User: The target is a carrier domain-containing protein from Geobacteraceae: MTDYTDTIRSFIENEMAGPGPKVTLSPSDSLIDKGIVDSLGVQRLIAYLEKEFGVQIADTEIVPEHFETISAVAQFINWKLTAKE

The starting design is a 94-residue minibinder: PSKEEIIKLFEKVIELPEEEFAEEMKKFVEKYMKEEEDAEEFKREVEKKMKELKEAEEAAKKGKKKAKKKKRRIYRLLQFYLAKFYIIILRRLN

Backbone model:
């Protein structure tokens, strides 16, 4: 199992946390509760994931469960990539 | 609706104060969901969350600390669903 956690965490910390002080996120921190994946953040994250990993995220796959934490996002991406074989 | 109109409405809704967001999101859902047959299950989930938000707002008015955290969580989930709607609508317009 390839671990995409660090790549995804880096994007979220650097590109989505806003202009304030640098935020360090654990893989289990709720991105939704912290307001990181808000209305604009979800769009940016999906665009990044599709481009970075070469996947297409279906409308039915856009659910809070897949985007709740960095770990959940990484598991979802791994599932998408392994299901293509 | 045109793609430009949907973009302008989305930009308006995301800037609203918390107390106005839920009402305007409800209008957005009702206006653009009635012709989206495959989104019916999604519409039902959003309406459920809006009902839960109303209940949490009533409890928060009574000063319950736990209700204020629940209200914030529900608001965050509604922001997530708004983004999902926006993505789905834009995908279908192109």
């Amino acid at each position: 199992m390839t671990d995409y956690t660090d790549t995804i965490r880096s994007f979220i910390e650097n590109e989505m946390a806003g202009p304030g002080p640098k935020v360090t996120l654990s893989p289990s921190d709720s991105l939704i509760d912290k307001g990181i994946v808000d209305s604009l953040g979800v769009q940016r994250l999906i665009a990044y994931l599709e481009k970075e990993f070469g996947v297409q995220i279906a409308d039915t796959e856009i659910v809070p469960e897949h985007f709740e934490t960095i770990s959940a996002v990484a598991q979802f991406i791994n599932w998408k990539l392994t299901a293509k074989e | 609706p045109s793609k430009e109109e949907i973009i302008k409405l989305f930009e308006k809704v995301i800037e609203l104060p918390e107390e106005e967001f839920a009402e305007e999101m409800k209008k957005f859902v009702e206006k653009y969901m009635k012709e989206e047959e495959d989104a019916e299950e999604f519409k039902r989930e959003v309406e459920k969350k809006m009902k839960e938000l109303k209940e949490a707002e009533e409890a928060a008015k009574k000063g319950k600390k736990k209700a204020k955290k629940k209200k914030r969580r529900i608001y965050r989930l509604l922001q997530f669903y708004l983004a999902k709607f926006y993505i789905i609508i834009l995908r279908r317009l192109n």

Where do they meet?

Expert: The binder's fourth helix lies across a hydrophobic patch that includes target Ile32, Val42, Ile62, Val63, Pro64 and Phe67, bordered by acidic Asp33, Glu50, Asp59 and Glu68. Its first helix reaches target Ser39, Leu40 and Gln43. All structures and binding changes here are computed, not measured.

User: Each round modifies the best binder so far, the incumbent. What does A83G do?

Expert: It is predicted to be neutral, so the start stays. Binder Ala83, in the fourth helix, rests against target Ser39 and Val42. Glycine, lacking the methyl group, only grazes those residues and Gln43, while neighbouring contacts show both gains and losses.

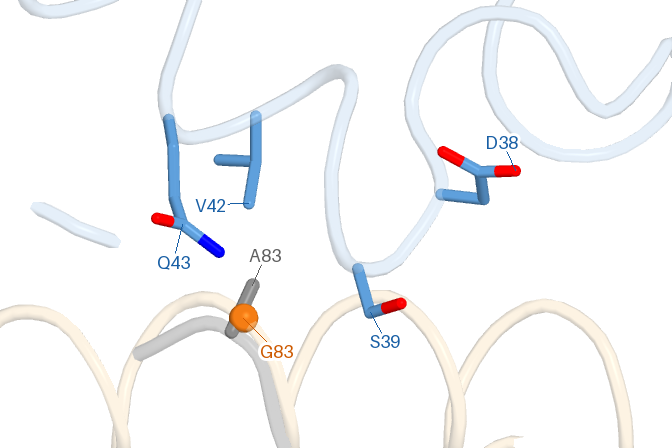
A83G beside target Asp38, Ser39, Val42 and Gln43, with the old side chain gray, the new residue orange and the target blue. The close-ups each come from a single predicted structure, whose polar contacts are dashed; the text goes by what most predictions agree on, which may be fewer bonds.

User: And A39R?

Expert: That swap comes out ahead in the prediction and joins the incumbent. Binder position 39, in the third helix, has no lasting target contact as alanine or arginine. A salt bridge appears between binder Arg92 and target Asp59, so the benefit may be indirect. Extra positive charge could also suit this acidic site.

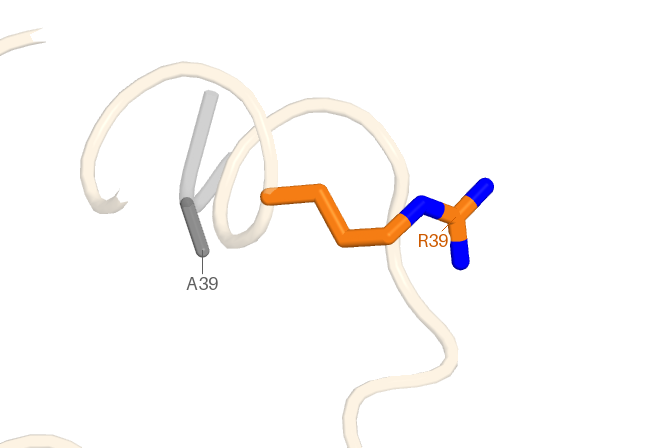
A39R, with the old binder overlaid on the new pose and no target residue near enough to draw.

User: What happens with F80L?

Expert: The modelled interaction gets weaker. Binder Phe80, in the fourth helix, spans target Val42, Ile62, Val63, Pro64 and Phe67, whereas leucine reaches only Val42 and Pro64. Binder Lys84 also loses its hydrogen bond to the target Ile62 backbone. Leucine probably covers this patch less well than a flat ring.

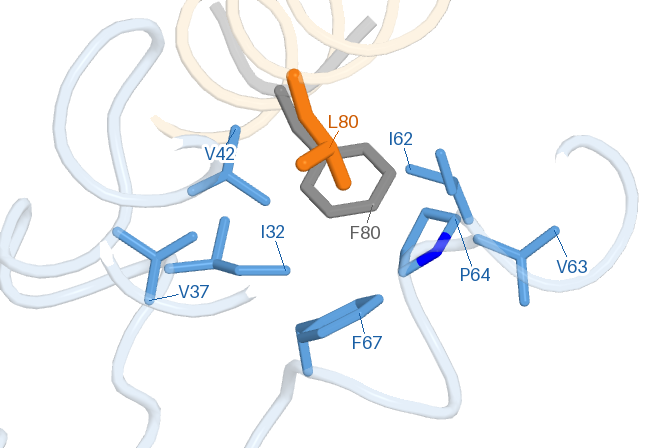
F80L among target Val42, Ile62, Val63, Pro64 and Phe67.

User: How about A83G together with K84L?

Expert: The pair underperforms in silico. Gly83 again only skims the target. Next to it, Leu84 still touches target Ile62 but cannot donate lysine's hydrogen bond to that backbone, and the bridge from binder Arg92 to target Asp59 disappears. Those polar losses may matter, though this round alone cannot separate the swaps.

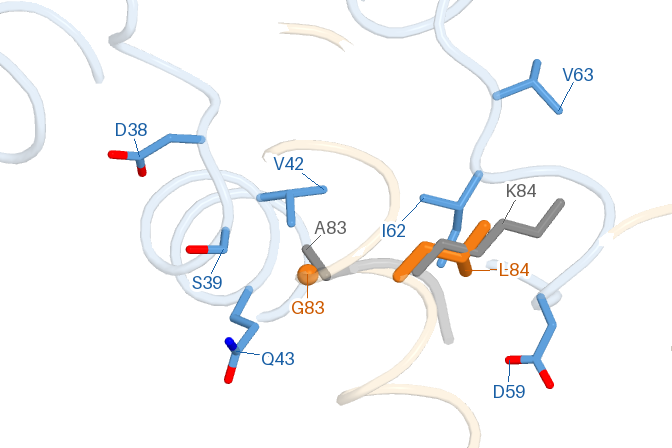
A83G and K84L near target Ser39, Val42, Asp59 and Ile62.

User: What about R73K with F80L?

Expert: This design comes out far behind in the prediction. Leu80 shows the same reduced coverage as before. Binder Arg73, earlier in that helix, forms salt bridges with target Asp33 and Glu68, while lysine holds no steady contact. Since F80L alone costs less, R73K appears to add harm, suggesting that positive charge there is not enough without contact.

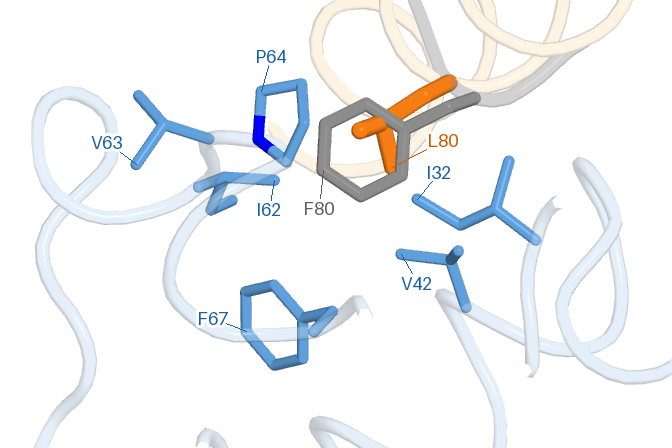
The F80L swap of this pair, facing target Val42, Pro64 and Phe67.

User: And F10H with I14F, in the first helix?

Expert: That variant is less likely to bind, by the model. Binder Phe10 touches target Ser39 and Gln43; histidine hydrogen-bonds to Ser39 but loses Gln43. At binder position 14, phenylalanine keeps target Ser39 and trades Leu40 for Asp38. Exchanging a greasy neighbour for a charged one may be unfavorable, but neither swap is isolated.

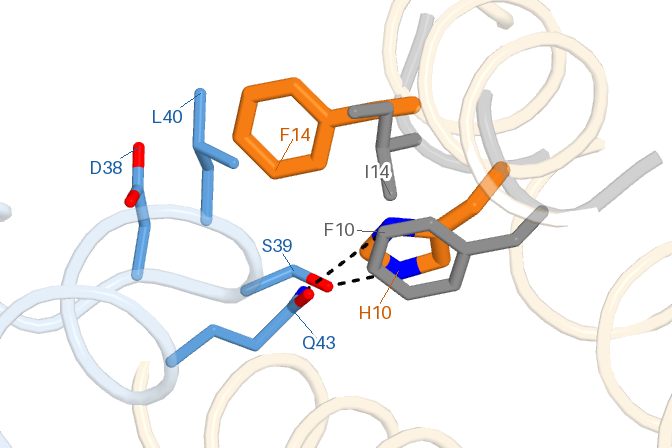
F10H and I14F beside target Asp38, Ser39, Leu40 and Gln43.

User: How does F80M fare?

Expert: It is predicted to be deleterious. Methionine retains target Val42, Val63, Pro64 and Phe67 but misses Ile62, and binder Tyr81 loses contact with target Pro64. A flexible hydrophobic chain seems an imperfect substitute for phenylalanine's rigid shape.

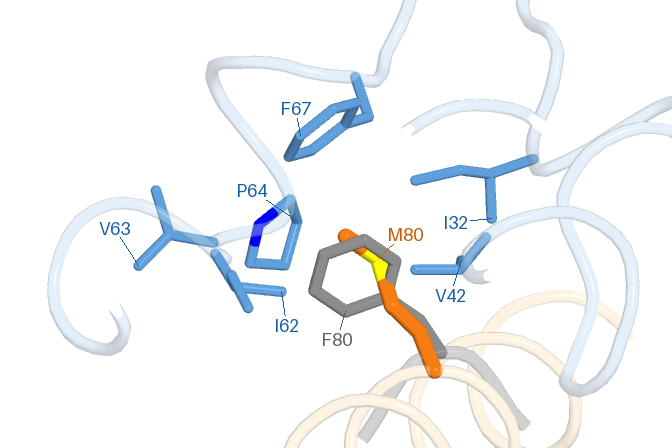
F80M with target Val42, Ile62, Val63, Pro64 and Phe67.

User: What does R76L do?

Expert: It comes out behind in the prediction. Binder Arg76, in the fourth helix, lies against target Ile32 and Gly35; leucine meets Ile32 and Asp33 instead. The salt bridge from binder Arg92 also goes. A purely nonpolar side chain plausibly suits this acidic edge less well.

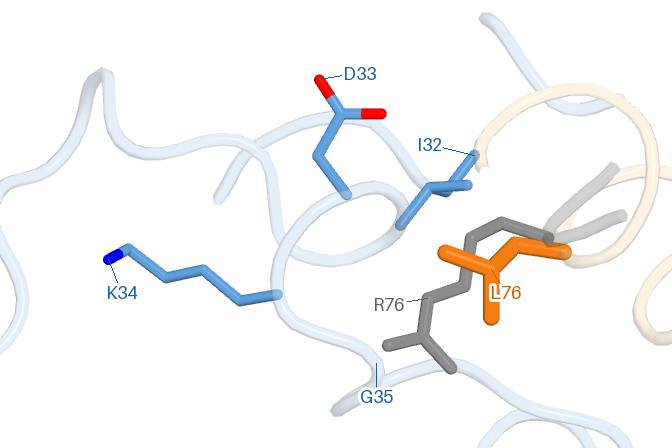
R76L alongside target Ile32, Asp33, Lys34 and Gly35.

User: And A83G alone, now that the incumbent carries A39R?

Expert: Here it outperforms in silico and is kept. Glycine loosens alanine's contacts with target Ser39 and Val42, but binder Gln79 gains a backbone-to-backbone hydrogen bond with Ser39, and binder Phe80 reaches target Val37. Binder Ile14 and Leu77 lose some packing.

Removing the methyl may let the helix settle against the target loop, although the contacts don't explain why the same swap is neutral without A39R. This result also points to K84L as the liability in the earlier pair.

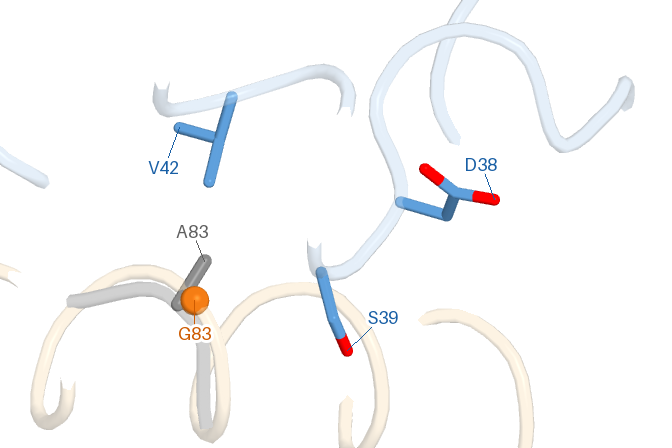
A83G next to target Asp38, Ser39 and Val42.

User: What about I7K with A60V?

Expert: The modelled interaction gets stronger, and both are carried forward. Binder positions 7 and 60, in the first and third helices, have no persistent target contact before or after. The contacts offer no explanation, and neither swap can be credited alone.

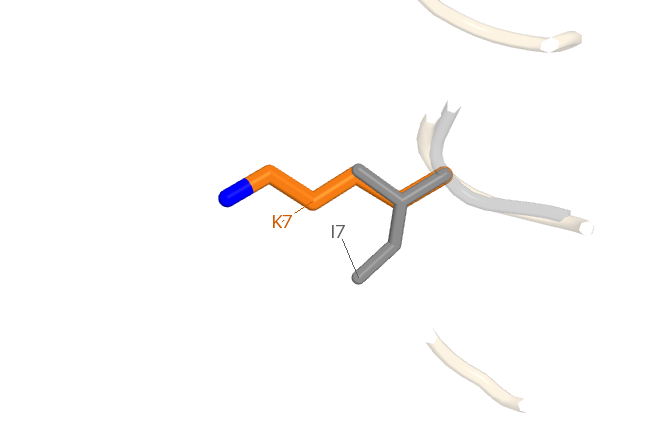
I7K, with no target residue within drawing range.

User: And F42A?

Expert: It is predicted to be beneficial and enters the incumbent. Neither phenylalanine nor alanine at this third-helix position steadily touches the target, yet binder Lys84 gains a hydrogen bond to the target Asp59 backbone. Removing a bulky ring may subtly shift how the binder's helices sit.

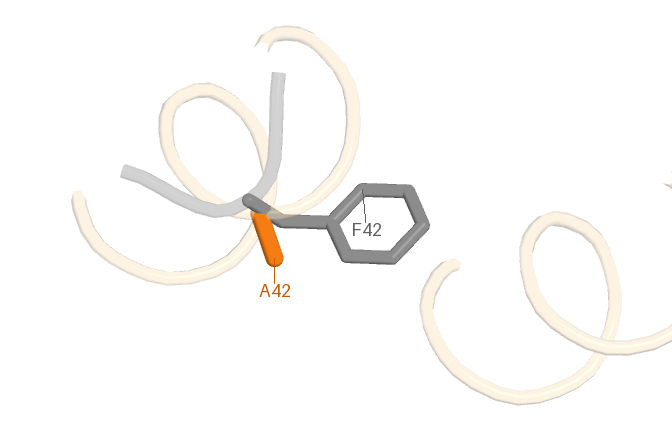
F42A, with no target residue close enough to show.

User: What comes of G83W?

Expert: It underperforms in silico. Where glycine makes only glancing contact, tryptophan presses against target Gly41, Val42 and Gln43 and hydrogen-bonds to the Val37 backbone. However, binder Phe10 loses target Ser39 and Leu40, and binder Ile14 loses Leu40 too. The bulk seems to win local contacts at the first helix's expense.

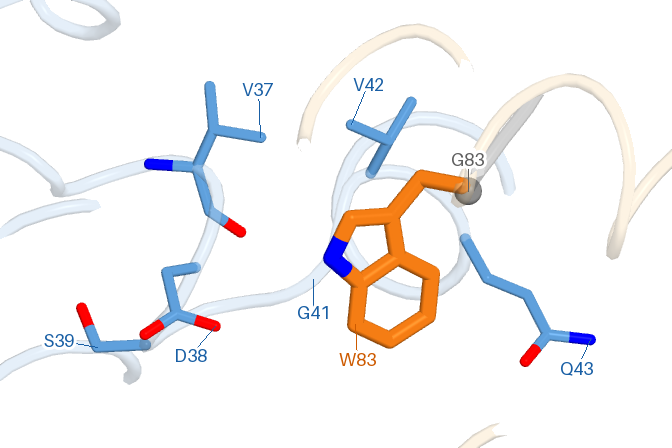
G83W amid target Val37, Gly41, Val42 and Gln43.

User: How do R76W and F80W do together?

Expert: The modelled interaction gets much weaker. Binder Trp76 adds contact with target Asp38 but lacks arginine's hydrogen bond to the Asp33 backbone. Binder Trp80 loses target Phe67, and farther along, binder Lys84 and Ile87 let go of target Asp59 and Ile62, respectively. The larger rings may unseat the helix, though their separate effects are unknown.

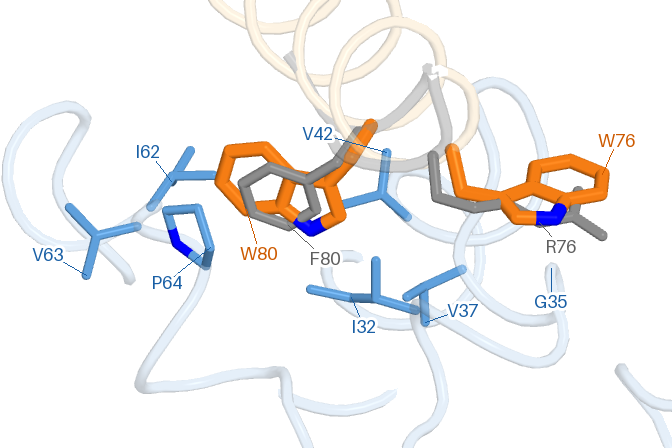
R76W and F80W near target Ile32, Gly35, Val42 and Pro64.

User: What about F10Y?

Expert: It comes out level in the prediction, so Phe10 stays. Tyrosine preserves the ring's contacts with target Ser39 and Leu40 and adds hydrogen bonds to Ser39 and Gln43. Those bonds may merely repay the cost of taking a hydroxyl out of water.

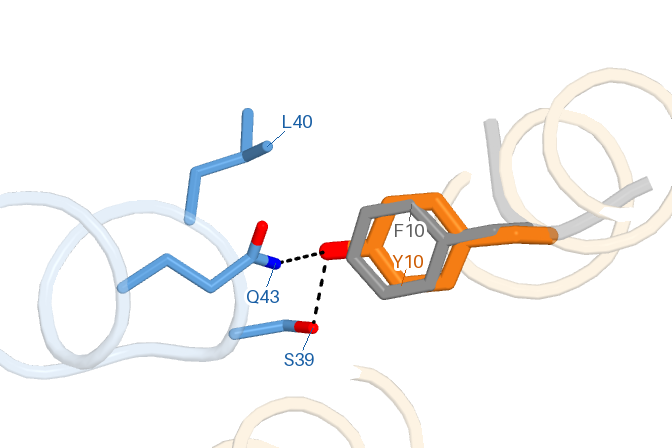
F10Y facing target Ser39, Leu40 and Gln43.

User: And G83M?

Expert: This variant is far less likely to bind, by the model. Methionine makes fuller contact than glycine, meeting target Ser39, Leu40, Val42 and Gln43. But Ser39 loses both its backbone-to-backbone bond with binder Gln79 and its contact with binder Leu82. The side chain probably props the helix away from the loop.

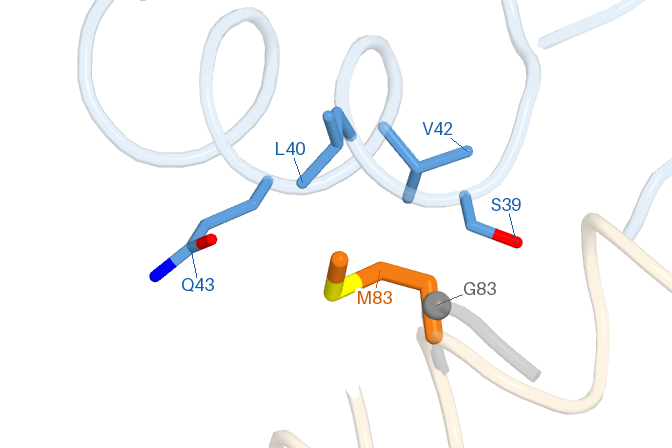
G83M against target Ser39, Leu40, Val42 and Gln43.

User: What does Q79K do?

Expert: It is predicted to be neutral, and the incumbent stands. Like glutamine, lysine at this fourth-helix position touches target Asp38 and keeps the backbone hydrogen bonding with Ser39. That reliance on main-chain atoms may explain the tolerance, and the added charge forms no salt bridge.

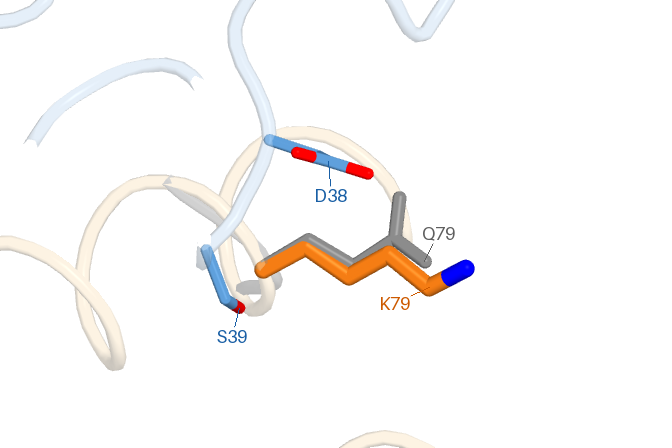
Q79K beside target Asp38 and Ser39.

User: How about F10N with Q79T?

Expert: Together they underperform badly in silico. Binder Asn10 hydrogen-bonds to target Ser39 but gives up the ring's packing against Ser39 and Leu40. Binder Thr79 keeps target Asp38 and the backbone-to-backbone bond, while losing another hydrogen bond to Ser39. Lost hydrophobic cover is a plausible cause, but either swap could contribute.

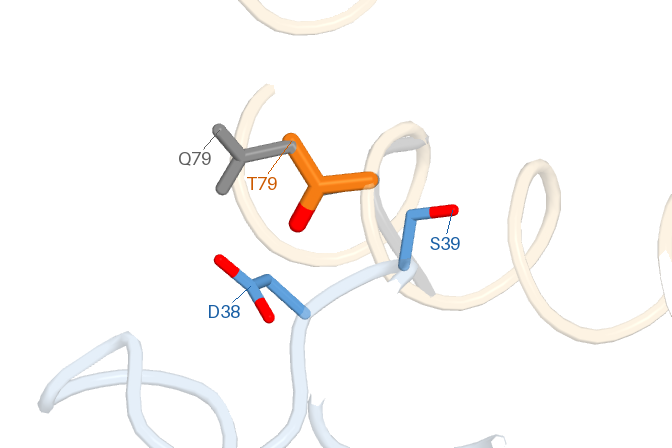
The Q79T swap of this pair, with target Asp38 and Ser39.

User: And G83Q?

Expert: It comes out behind in the prediction. Glutamine leans on target Val42 and hydrogen-bonds to its backbone, but binder Phe10 and Ile14 lose their hold on target Leu40, as with tryptophan. Aromatic, aliphatic and polar replacements all trail glycine, which suggests that size is the problem.

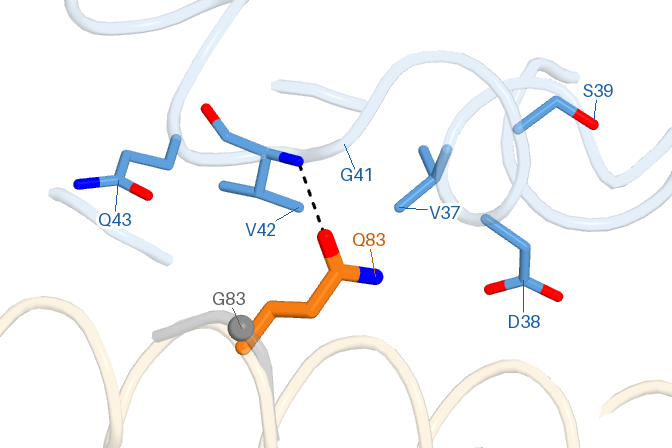
G83Q among target Ser39, Gly41, Val42 and Gln43.

User: What happens with R73Y?

Expert: The modelled interaction is about unchanged, so Arg73 remains. Tyrosine gives up the salt bridges to target Asp33 and Glu68, but touches both residues and Ile32, and hydrogen-bonds to Glu68. Binder Arg72 takes over the bridge to Asp33. These replacements apparently compensate, whereas lysine makes no steady contact here.

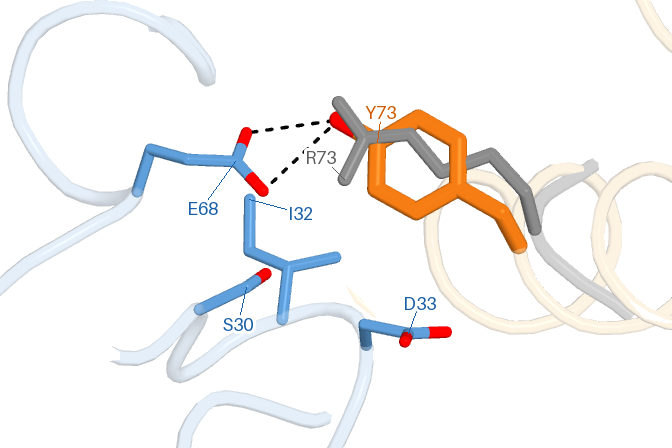
R73Y near target Ser30, Ile32, Asp33 and Glu68.

User: Which design is best overall?

Expert: The incumbent carrying I7K, A39R, F42A, A60V and A83G comes out far ahead of the start in the prediction, with a confidently modelled interface. Its sequence is: PSKEEIKKLFEKVIELPEEEFAEEMKKFVEKYMKEEEDREEAKREVEKKMKELKEAEEAVKKGKKKAKKKKRRIYRLLQFYLGKFYIIILRRLN

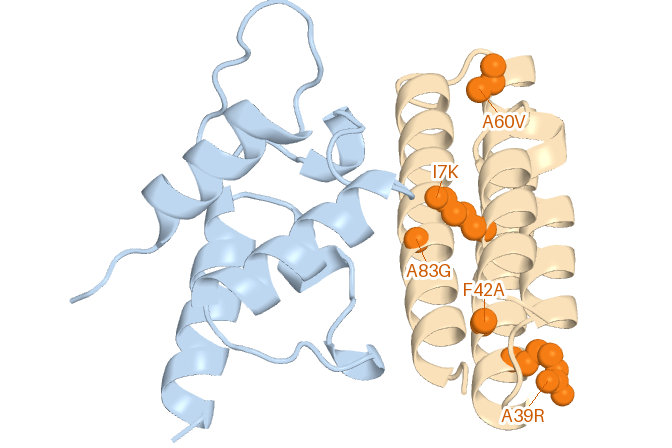
The final complex, with the target pale blue, the binder pale orange and side chains that differ from the start as orange spheres.

User: So what does this target want from a binder?

Expert: The predictions favor a helix with phenylalanine at binder position 80, covering target Val37, Val42, Ile62, Val63, Pro64 and Phe67. They favor a tiny residue at 83, preferably glycine in this background, with the backbone at 79 bonded to target Ser39. On the first helix, phenylalanine or tyrosine at 10 joins Ile14 over target Leu40.

Around that core, the favored design meets the acidic rim with long basic side chains. Binder Arg76 and Lys84 hydrogen-bond to the target backbone, while Arg73, Arg91 and Arg92 form salt bridges. Tyrosine serves about as well at 73, and positions 91 and 92 are untested. Swaps away from the interface can also help in the model, for less clear reasons.

The predictions argue against bulk at 83, leucine or methionine at 80, leucine at 76 or 84, and lysine at 73. Tryptophans at 76 and 80, and histidine or asparagine at 10, are suspect only from paired swaps. Added local contacts are no guarantee of a predicted gain, especially when contacts elsewhere are lost.